Tuning a helical minibinder for a Corynebacterium DUF2744 protein

The starting design is a 70-residue minibinder that rests two helices against its target, a DUF2744 domain-containing protein from Corynebacterium. All structures and binding outcomes here are computed predictions, not measurements.

Target sequence: MGIPLQHQMDMDKPEEHLLWGLVNIGGLAGVPLLLDERFMRIWSKHLYRCGFRHHPELQELWYKPPTDDATLFQGIGGEWVESEPGVMPALYSKDEILQKMVTSMSDDDKLRLAELLGGDDGGHSGE

Starting design: SDDEEEKERKENIDIYINSAKMQIELFKYYVKKKKEEGDINKKEIRKKLIVTIILVSIYLLMALILYLQQ

In silico complex, binder last:
């Protein structure tokens, strides 16, 4: 079960046209409203039938999916990133990219990297 | 038809219950991530808990209303 991401949607289907925009839609005190995908499809279809259409040149919010595999709950850990209208922002900082790389590394690979950087302070000297 | 109406009602009940479960899991995930980051703010956690309780209560109330209408 994946997050309904903007690029995965069939924009000619009323139930998908707005679906991606309903993911983690805003809420109170920084708590997004989470909706079962079946619910979001019903809302997308309804709004489409009311005449709502996506206008890419006006888009100021872009969904940044989570970087870990806690996707079981429809984008828990993702966030909406602001931009100038129609301008897709850079979704990840250099620090976030590096953290994801480090998180994916084995403990052995992390140790080897630390040794290459000259930072071996640890109790792994006996390996 | 009455059969199709009943099927839709039962599906809607399940949708509300699942949405409530997702909202609960979001809160649990938030606390876990803040603990891992070492960035515990008790006031903010309490605010998010209160909002979570409200949303879950609304979802479960909707499910109950549909259940009682059969």
């Amino acid at each position: 079960m994946g997050i309904p991401l903007q690029h995965q949607m069939d924009m000619d289907k009323p139930e998908e046209h707005l679906l991606w925009g309903l993911v983690n839609i805003g809420g109170l005190a920084g708590v997004p409203l989470l909706l079962d995908e079946r619910f979001m499809r019903i809302w997308s279809k309804h709004l489409y039938r009311c005449g709502f259409r996506h206008h890419p040149e006006l888009q100021e919010l872009w969904y940044k999916p989570p970087t870990d595999d806690a996707t079981l709950f429809q984008g828990i850990g993702g966030e909406w990133v602001e931009s100038e209208p129609g301008v897709m922002p850079a979704l990840y900082s250099k620090d976030e990219i590096l953290q994801k790389m480090v998180t994916s590394m084995s403990d052995d690979d992390k140790l080897r990297l630390a040794e290459l950087l000259g930072g071996d302070d640890g109790g792994h000297s006996g390996e | 038809s009455d059969d199709e109406e009943e099927k839709e009602r039962k599906e809607n009940i399940d949708i509300y219950i699942n949405s409530a479960k997702m909202q609960i899991e979001l809160f649990k995930y938030y606390v876990k991530k803040k603990k891992e980051e070492g960035d515990i703010n008790k006031k903010e956690i309490r605010k998010k808990l209160i909002v979570t309780i409200i949303l879950v209560s609304i979802y479960l109330l909707m499910a109950l209303i549909l259940y009682l209408q059969q």

The binder's first helix does most of the touching. Its Asp14 forms a salt bridge with target Arg38, while its Ile15 and Tyr16 lean on target Phe39. Further along, binder Ser19 and Gln23 hydrogen-bond to the backbone of a largely nonpolar target loop, which the second helix also reaches through Lys48, Val51, Leu55 and Tyr59. Every substitution below is in the binder.

1. Problem: What does methionine in place of Ile15, on the first helix, do? Solution: The design ranks higher and becomes the current lead. Both side chains touch target Asp36, Arg38 and Phe39, but flexible, unbranched methionine may settle among them more easily. New contacts elsewhere include binder Glu11 against target Arg38.

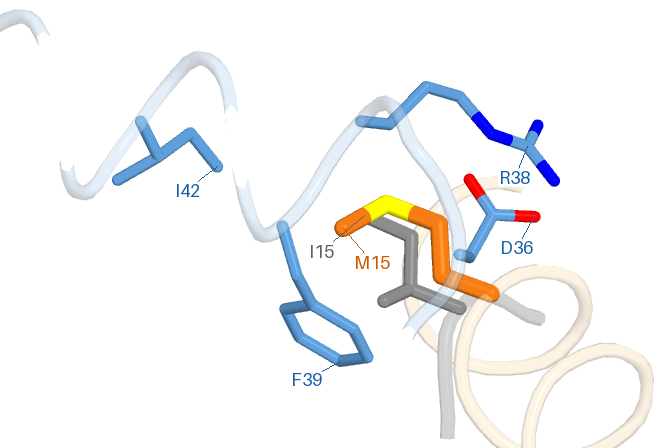
Methionine (orange, new) in place of Ile15 (gray, old), with target Asp36, Arg38, Phe39 and Ile42 in blue. Here and below, any dashes link polar atoms that lie close in one sampled model; a bond that most other predictions lack is treated as absent in the text.

2. Problem: What about glutamate in place of Asp14, asparagine in place of both Tyr16 and Gln23, and valine in place of loop residue Ile40? Solution: Predicted affinity decreases sharply, and the binder has no reliable placement. Losing the ring against target Phe39 or shortening the side chain that bonds to the target backbone could matter, but the effects cannot be separated.

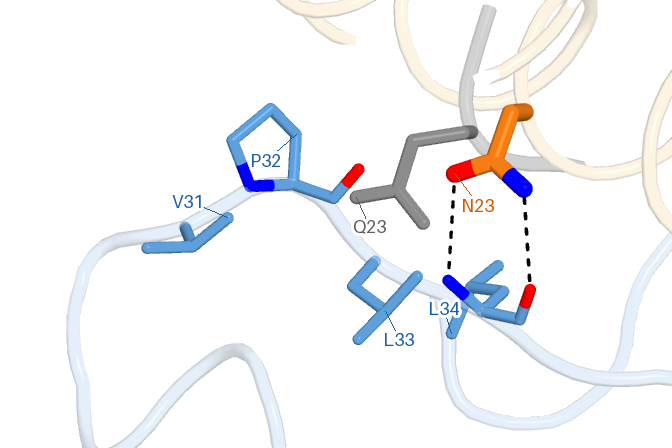
Asparagine in place of Gln23, with target Val31, Pro32, Leu33 and Leu34.

3. Problem: How do tryptophan in place of Leu26 and phenylalanine in place of Tyr59, one on each helix, fare? Solution: The modelled interface improves, and both carry forward. Tryptophan keeps leucine's contacts with target Pro32, Leu34 and Ile76 and adds Val31. Phenylalanine gives up a hydrogen bond to the target backbone and lies against target Leu33 and Leu35. Both rings plausibly suit this greasy surface, though neither is tested alone.

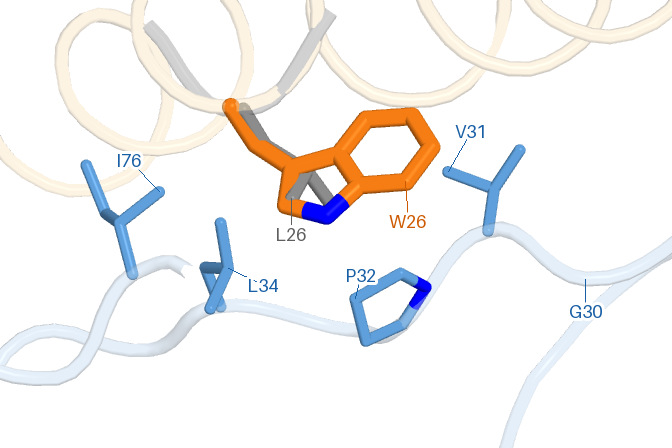
Tryptophan in place of Leu26, with target Val31, Pro32, Leu34 and Ile76.

4. Problem: What follows from tyrosine in place of Met22, midway along the first helix? Solution: The design ranks about level, so methionine stays. The ring keeps target Leu35 and exchanges Leu34 for Asp36 and Phe73, apparently an even trade.

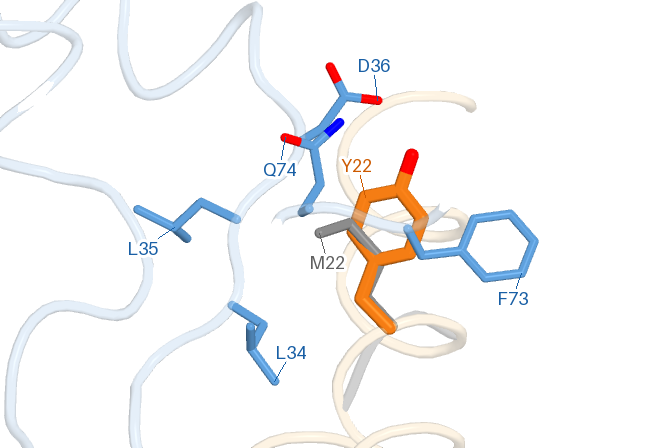
Tyrosine in place of Met22, with target Leu34, Leu35, Asp36 and Phe73.

5. Problem: What happens with tryptophan in place of Asp14, phenylalanine in place of Trp26, arginine in place of Tyr29 and alanine in place of Lys48? Solution: The set is predicted to destabilize the complex greatly. Position 26 keeps its partners, but the salt bridge to target Arg38 and the hydrogen bond to target Ala29 disappear. Arginine only grazes the target loop where tyrosine met Asp68, Ile76 and Gly77. These losses may add up.

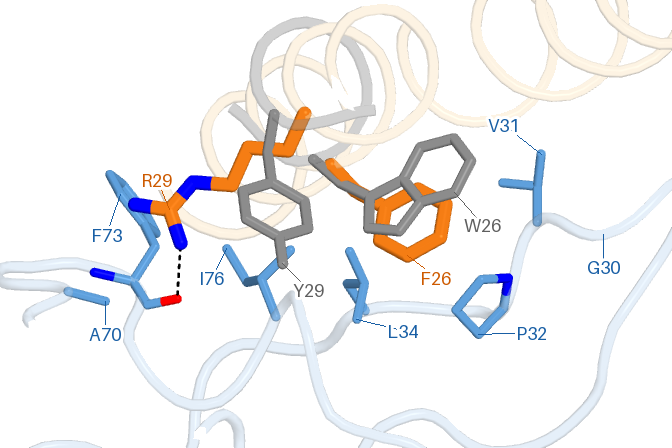
Phenylalanine in place of Trp26 and arginine in place of Tyr29, with target Val31, Pro32, Leu34, Ala70 and Ile76.

6. Problem: Where do serine in place of Asn18 and histidine in place of Glu25 leave the design? Solution: Predicted affinity is essentially unchanged, and neither is kept. Serine preserves the hydrogen bond to target Asp36, which may be all this position needs. Histidine trades glutamate's contact with target Phe73 for a faint brush with Gln74 and Ile76.

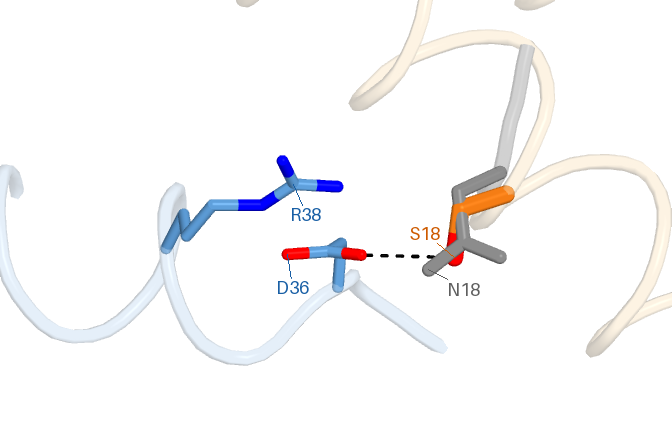
Serine in place of Asn18, with target Asp36 and Arg38.

7. Problem: What comes of isoleucine in place of Met15 with asparagine in place of Phe59? Solution: This design ranks lower than the current lead. Isoleucine keeps the same neighbours but reverses an earlier favorable substitution. Small, polar asparagine loses the ring's hold on target Leu33 and Leu35, so both changes may contribute.

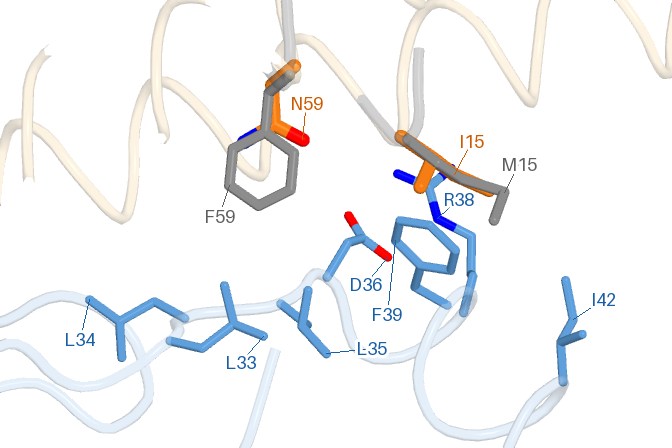
Isoleucine in place of Met15 and asparagine in place of Phe59, with target Leu33, Leu35, Asp36, Arg38 and Phe39.

8. Problem: How does phenylalanine in place of Ser19, on the first helix, fare? Solution: The modelled interface deteriorates badly. The ring touches target Leu35, Asp36 and Phe39 but cannot make serine's hydrogen bond to the Asp36 backbone. Binder Glu11, Asp14 and Met15 all lose target Arg38, suggesting that the bulk disturbs the fit nearby.

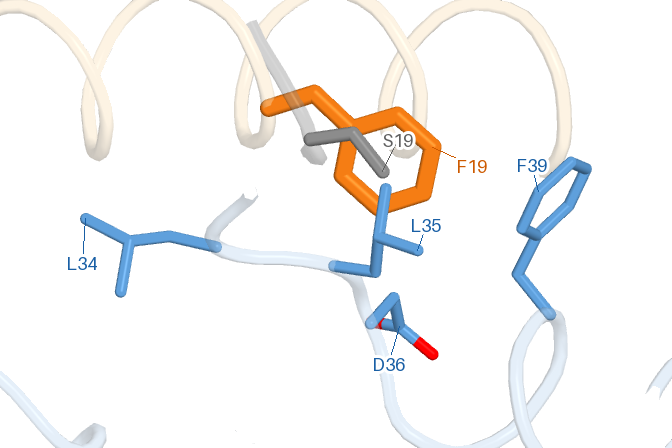
Phenylalanine in place of Ser19, with target Leu34, Leu35, Asp36 and Phe39.

9. Problem: What is the effect of aspartate in place of Met15? Solution: Predicted affinity decreases steeply. Aspartate keeps methionine's neighbours and forms a salt bridge with target Arg38, but binder Asp14 loses its own. The new negative charge also sits close to target Asp36, so the likely net effect is repulsion where a nonpolar side chain used to fit.

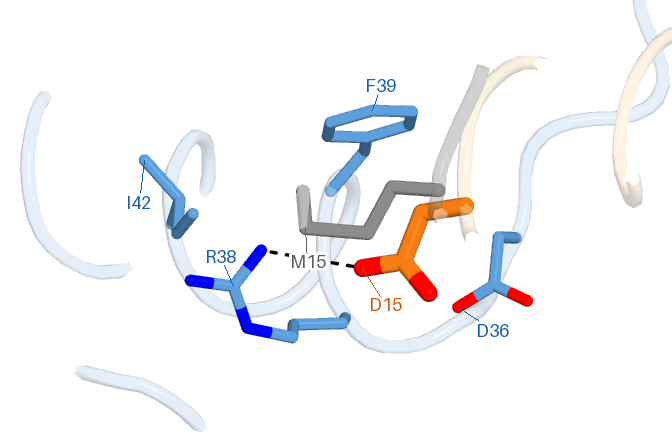
Aspartate in place of Met15, with target Asp36, Arg38 and Phe39.

10. Problem: What does glutamate in place of Lys33, late in the first helix, do? Solution: The ranking hardly moves, and the current lead stands. A salt bridge with target Asp68 becomes a pairing of like charges, so the contacts alone do not explain the result. Perhaps water screens the charges here.

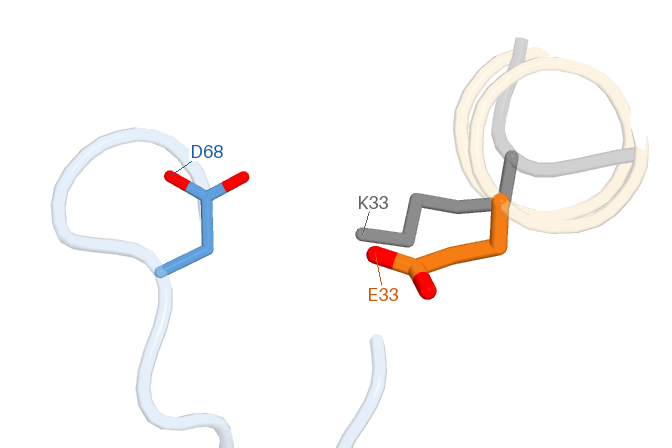
Glutamate in place of Lys33, with target Asp68.

11. Problem: What about phenylalanine in place of both Asn12 and Tyr29, glutamate in place of Asp14 and arginine in place of Lys33? Solution: Together they are predicted to stabilize the complex, and this becomes the current lead. Where asparagine had no lasting contact, binder Phe12 covers target Phe39 and Ile42. Glutamate keeps the bridge to target Arg38, while positions 29 and 33 both let go of target Asp68. The added nonpolar contact is a plausible cause, but no design isolates it.

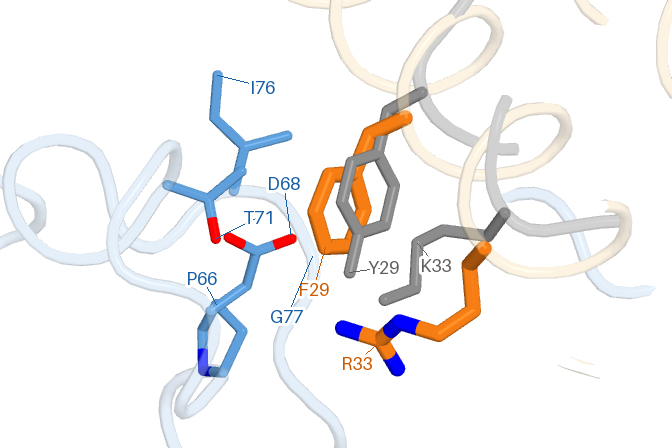
Phenylalanine in place of Tyr29 and arginine in place of Lys33, with target Asp68, Ile76 and Gly77.

12. Problem: How does valine in place of Ser19 compare? Solution: It ranks far lower. Valine touches target Leu35, Asp36 and Phe39 without the backbone hydrogen bond, and binder Met22 and Phe59 lose target Leu35. Even a modest nonpolar side chain seems a poor replacement for the small hydroxyl.

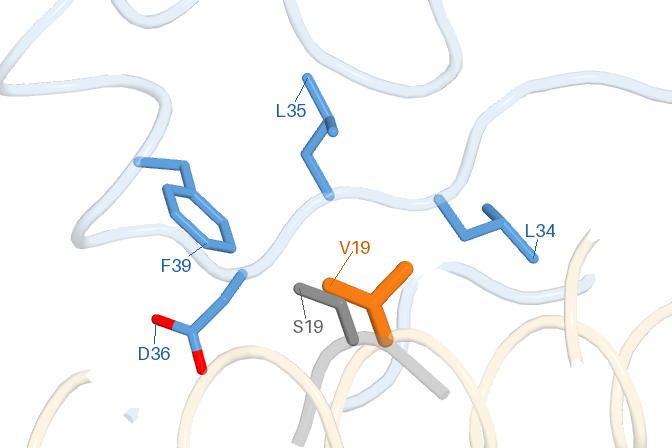
Valine in place of Ser19, with target Leu34, Leu35, Asp36 and Phe39.

13. Problem: What results from phenylalanine in place of Met15 with tyrosine in place of Phe29? Solution: A large decrease in predicted affinity follows. Both positions keep their partners, and binder Lys47 slipping off target Ala29 explains little. Since earlier leads carry Tyr29, a rigid ring at position 15 is the likelier culprit, though this is unproven.

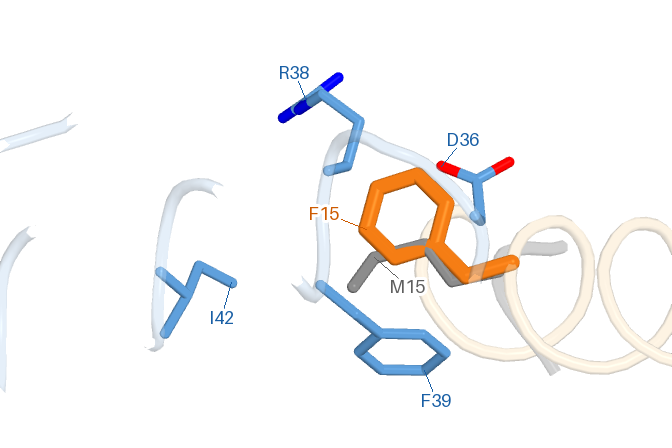
Phenylalanine in place of Met15, with target Asp36, Arg38, Phe39 and Ile42.

14. Problem: What happens with aspartate in place of both Asn18 and Asn41, tyrosine in place of Trp26 and glutamate in place of Phe29? Solution: The modelled interface deteriorates. Position 18 swaps its hydrogen bond to target Asp36 for a like-charge encounter, and position 29 leaves target Gly77. Either could be costly. Tyrosine retains tryptophan's partners, and loop position 41 still makes no stable contact.

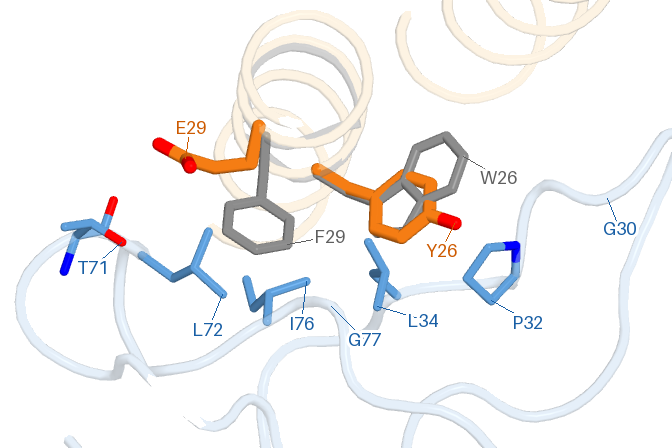
Tyrosine in place of Trp26 and glutamate in place of Phe29, with target Pro32, Leu34, Leu72, Ile76 and Gly77.

15. Problem: How do lysine in place of Tyr16 and alanine in place of Lys47, one on each helix, fare? Solution: The pair is predicted to destabilize the complex severely. Lysine still reaches target Phe39, but a charged chain probably matches that ring less well than tyrosine does. Alanine also loses the contact with target Ala29, so the cost may be shared.

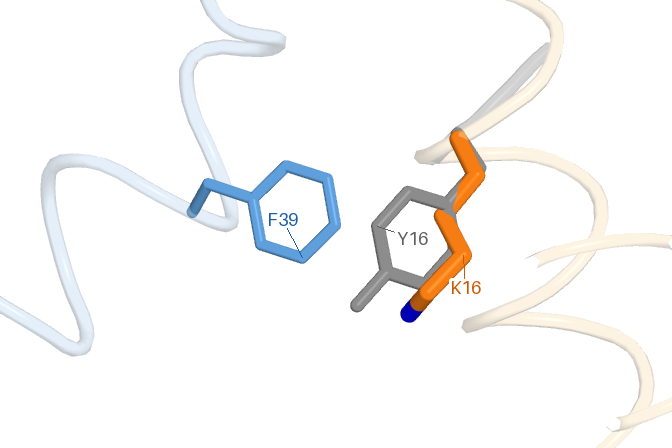
Lysine in place of Tyr16, with target Phe39.

16. Problem: What comes of valine in place of both Ser19 and Phe59, isoleucine in place of Trp26 and serine in place of Phe29? Solution: The design ranks far lower, with no dependable bound arrangement to inspect. Valine at 19 is already damaging alone, and removing three rings that face the target's loops may compound the harm.

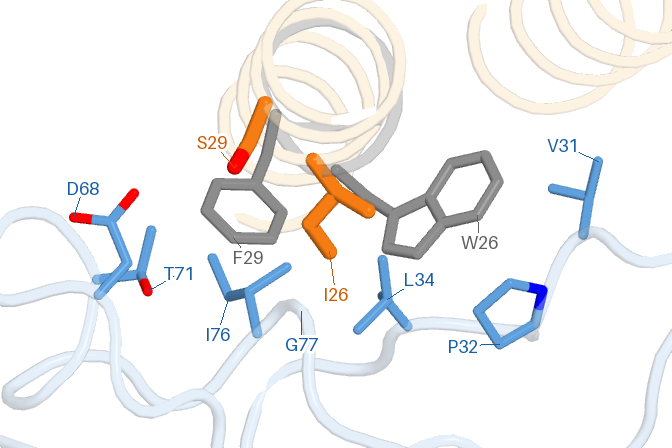
Isoleucine in place of Trp26 and serine in place of Phe29, overlaid on the earlier design's pose, with target Pro32, Leu34, Ile76 and Gly77.

17. Problem: What does tyrosine in place of Ser19 do? Solution: Predicted affinity decreases greatly, and the binder's position becomes uncertain. Tyrosine has a hydroxyl too, but at the tip of a large ring it presumably cannot reproduce serine's close bond to the backbone of target Asp36.

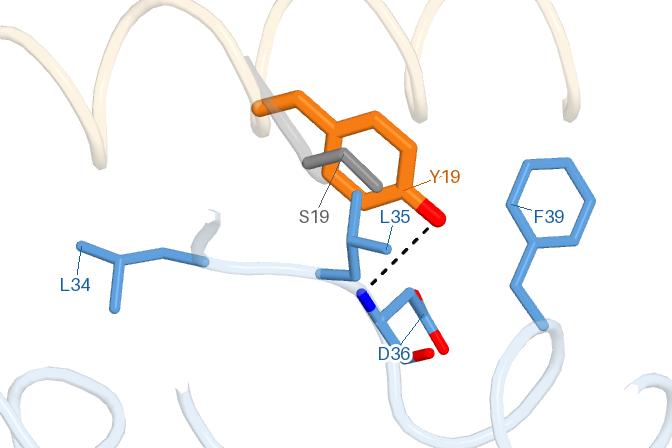
Tyrosine in place of Ser19, with target Leu34, Leu35, Asp36 and Phe39.

18. Problem: What about lysine in place of Met15 with tyrosine in place of Gln23? Solution: This design ranks far lower and cannot be placed with confidence. Lysine would bring positive charge near target Arg38, and tyrosine would remove the amide that bonds to the backbone of target Pro32 and Leu34. Either might be responsible.

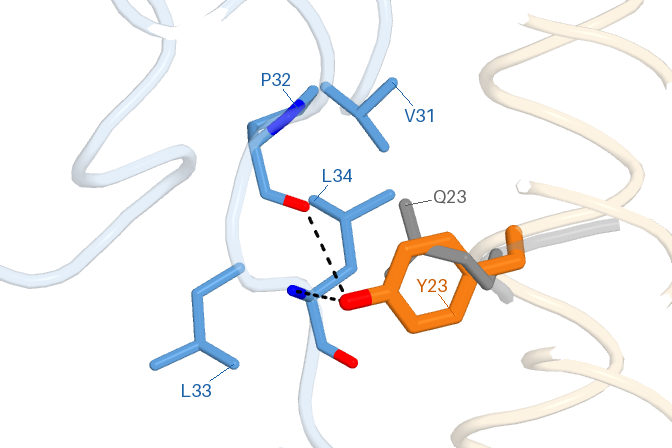
Tyrosine in place of Gln23, with target Val31, Pro32, Leu33 and Leu34.

The best overall is design 11, which ranks far higher than the start and has a confidently predicted interface. It differs from the start by Phe12, Glu14, Met15, Trp26, Phe29, Arg33 and Phe59.

Final design: SDDEEEKERKEFIEMYINSAKMQIEWFKFYVKRKKEEGDINKKEIRKKLIVTIILVSIFLLMALILYLQQ

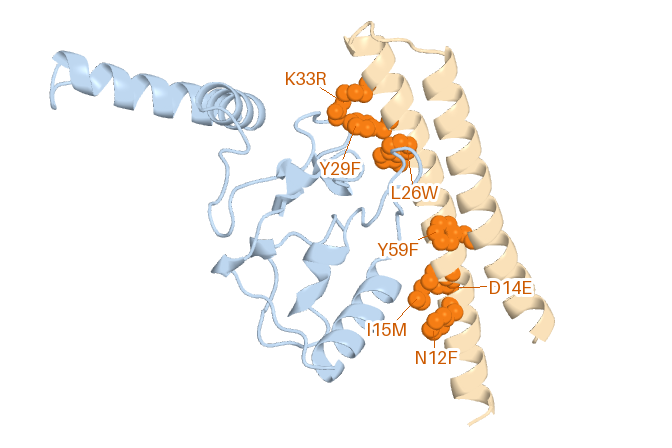
The whole final complex, with the target pale blue, the binder pale orange and side chains that differ from the start as orange spheres.

What does this target want from a binder? Along the target loop from Leu28 to Asp36, the predictions favor backbone hydrogen bonds surrounded by nonpolar packing. Binder Ser19 is the clearest case, while support for Gln23 and Lys48 comes only from combined substitutions. Around them, the favored binder has aromatic rings at 26 and 59, and methionine or tyrosine at 22.

Against the target helix bearing Arg38, Phe39 and Ile42, the predictions favor flexible methionine at binder position 15 and, less certainly, an acid at 14 and aromatic rings at 12 and 16. A neutral hydrogen-bonding side chain suits 18, and the charge at 33 matters little. They argue against larger side chains at 19, charge at 15, acids beside target Asp36, and stripping away the rings that cover the target's nonpolar surface.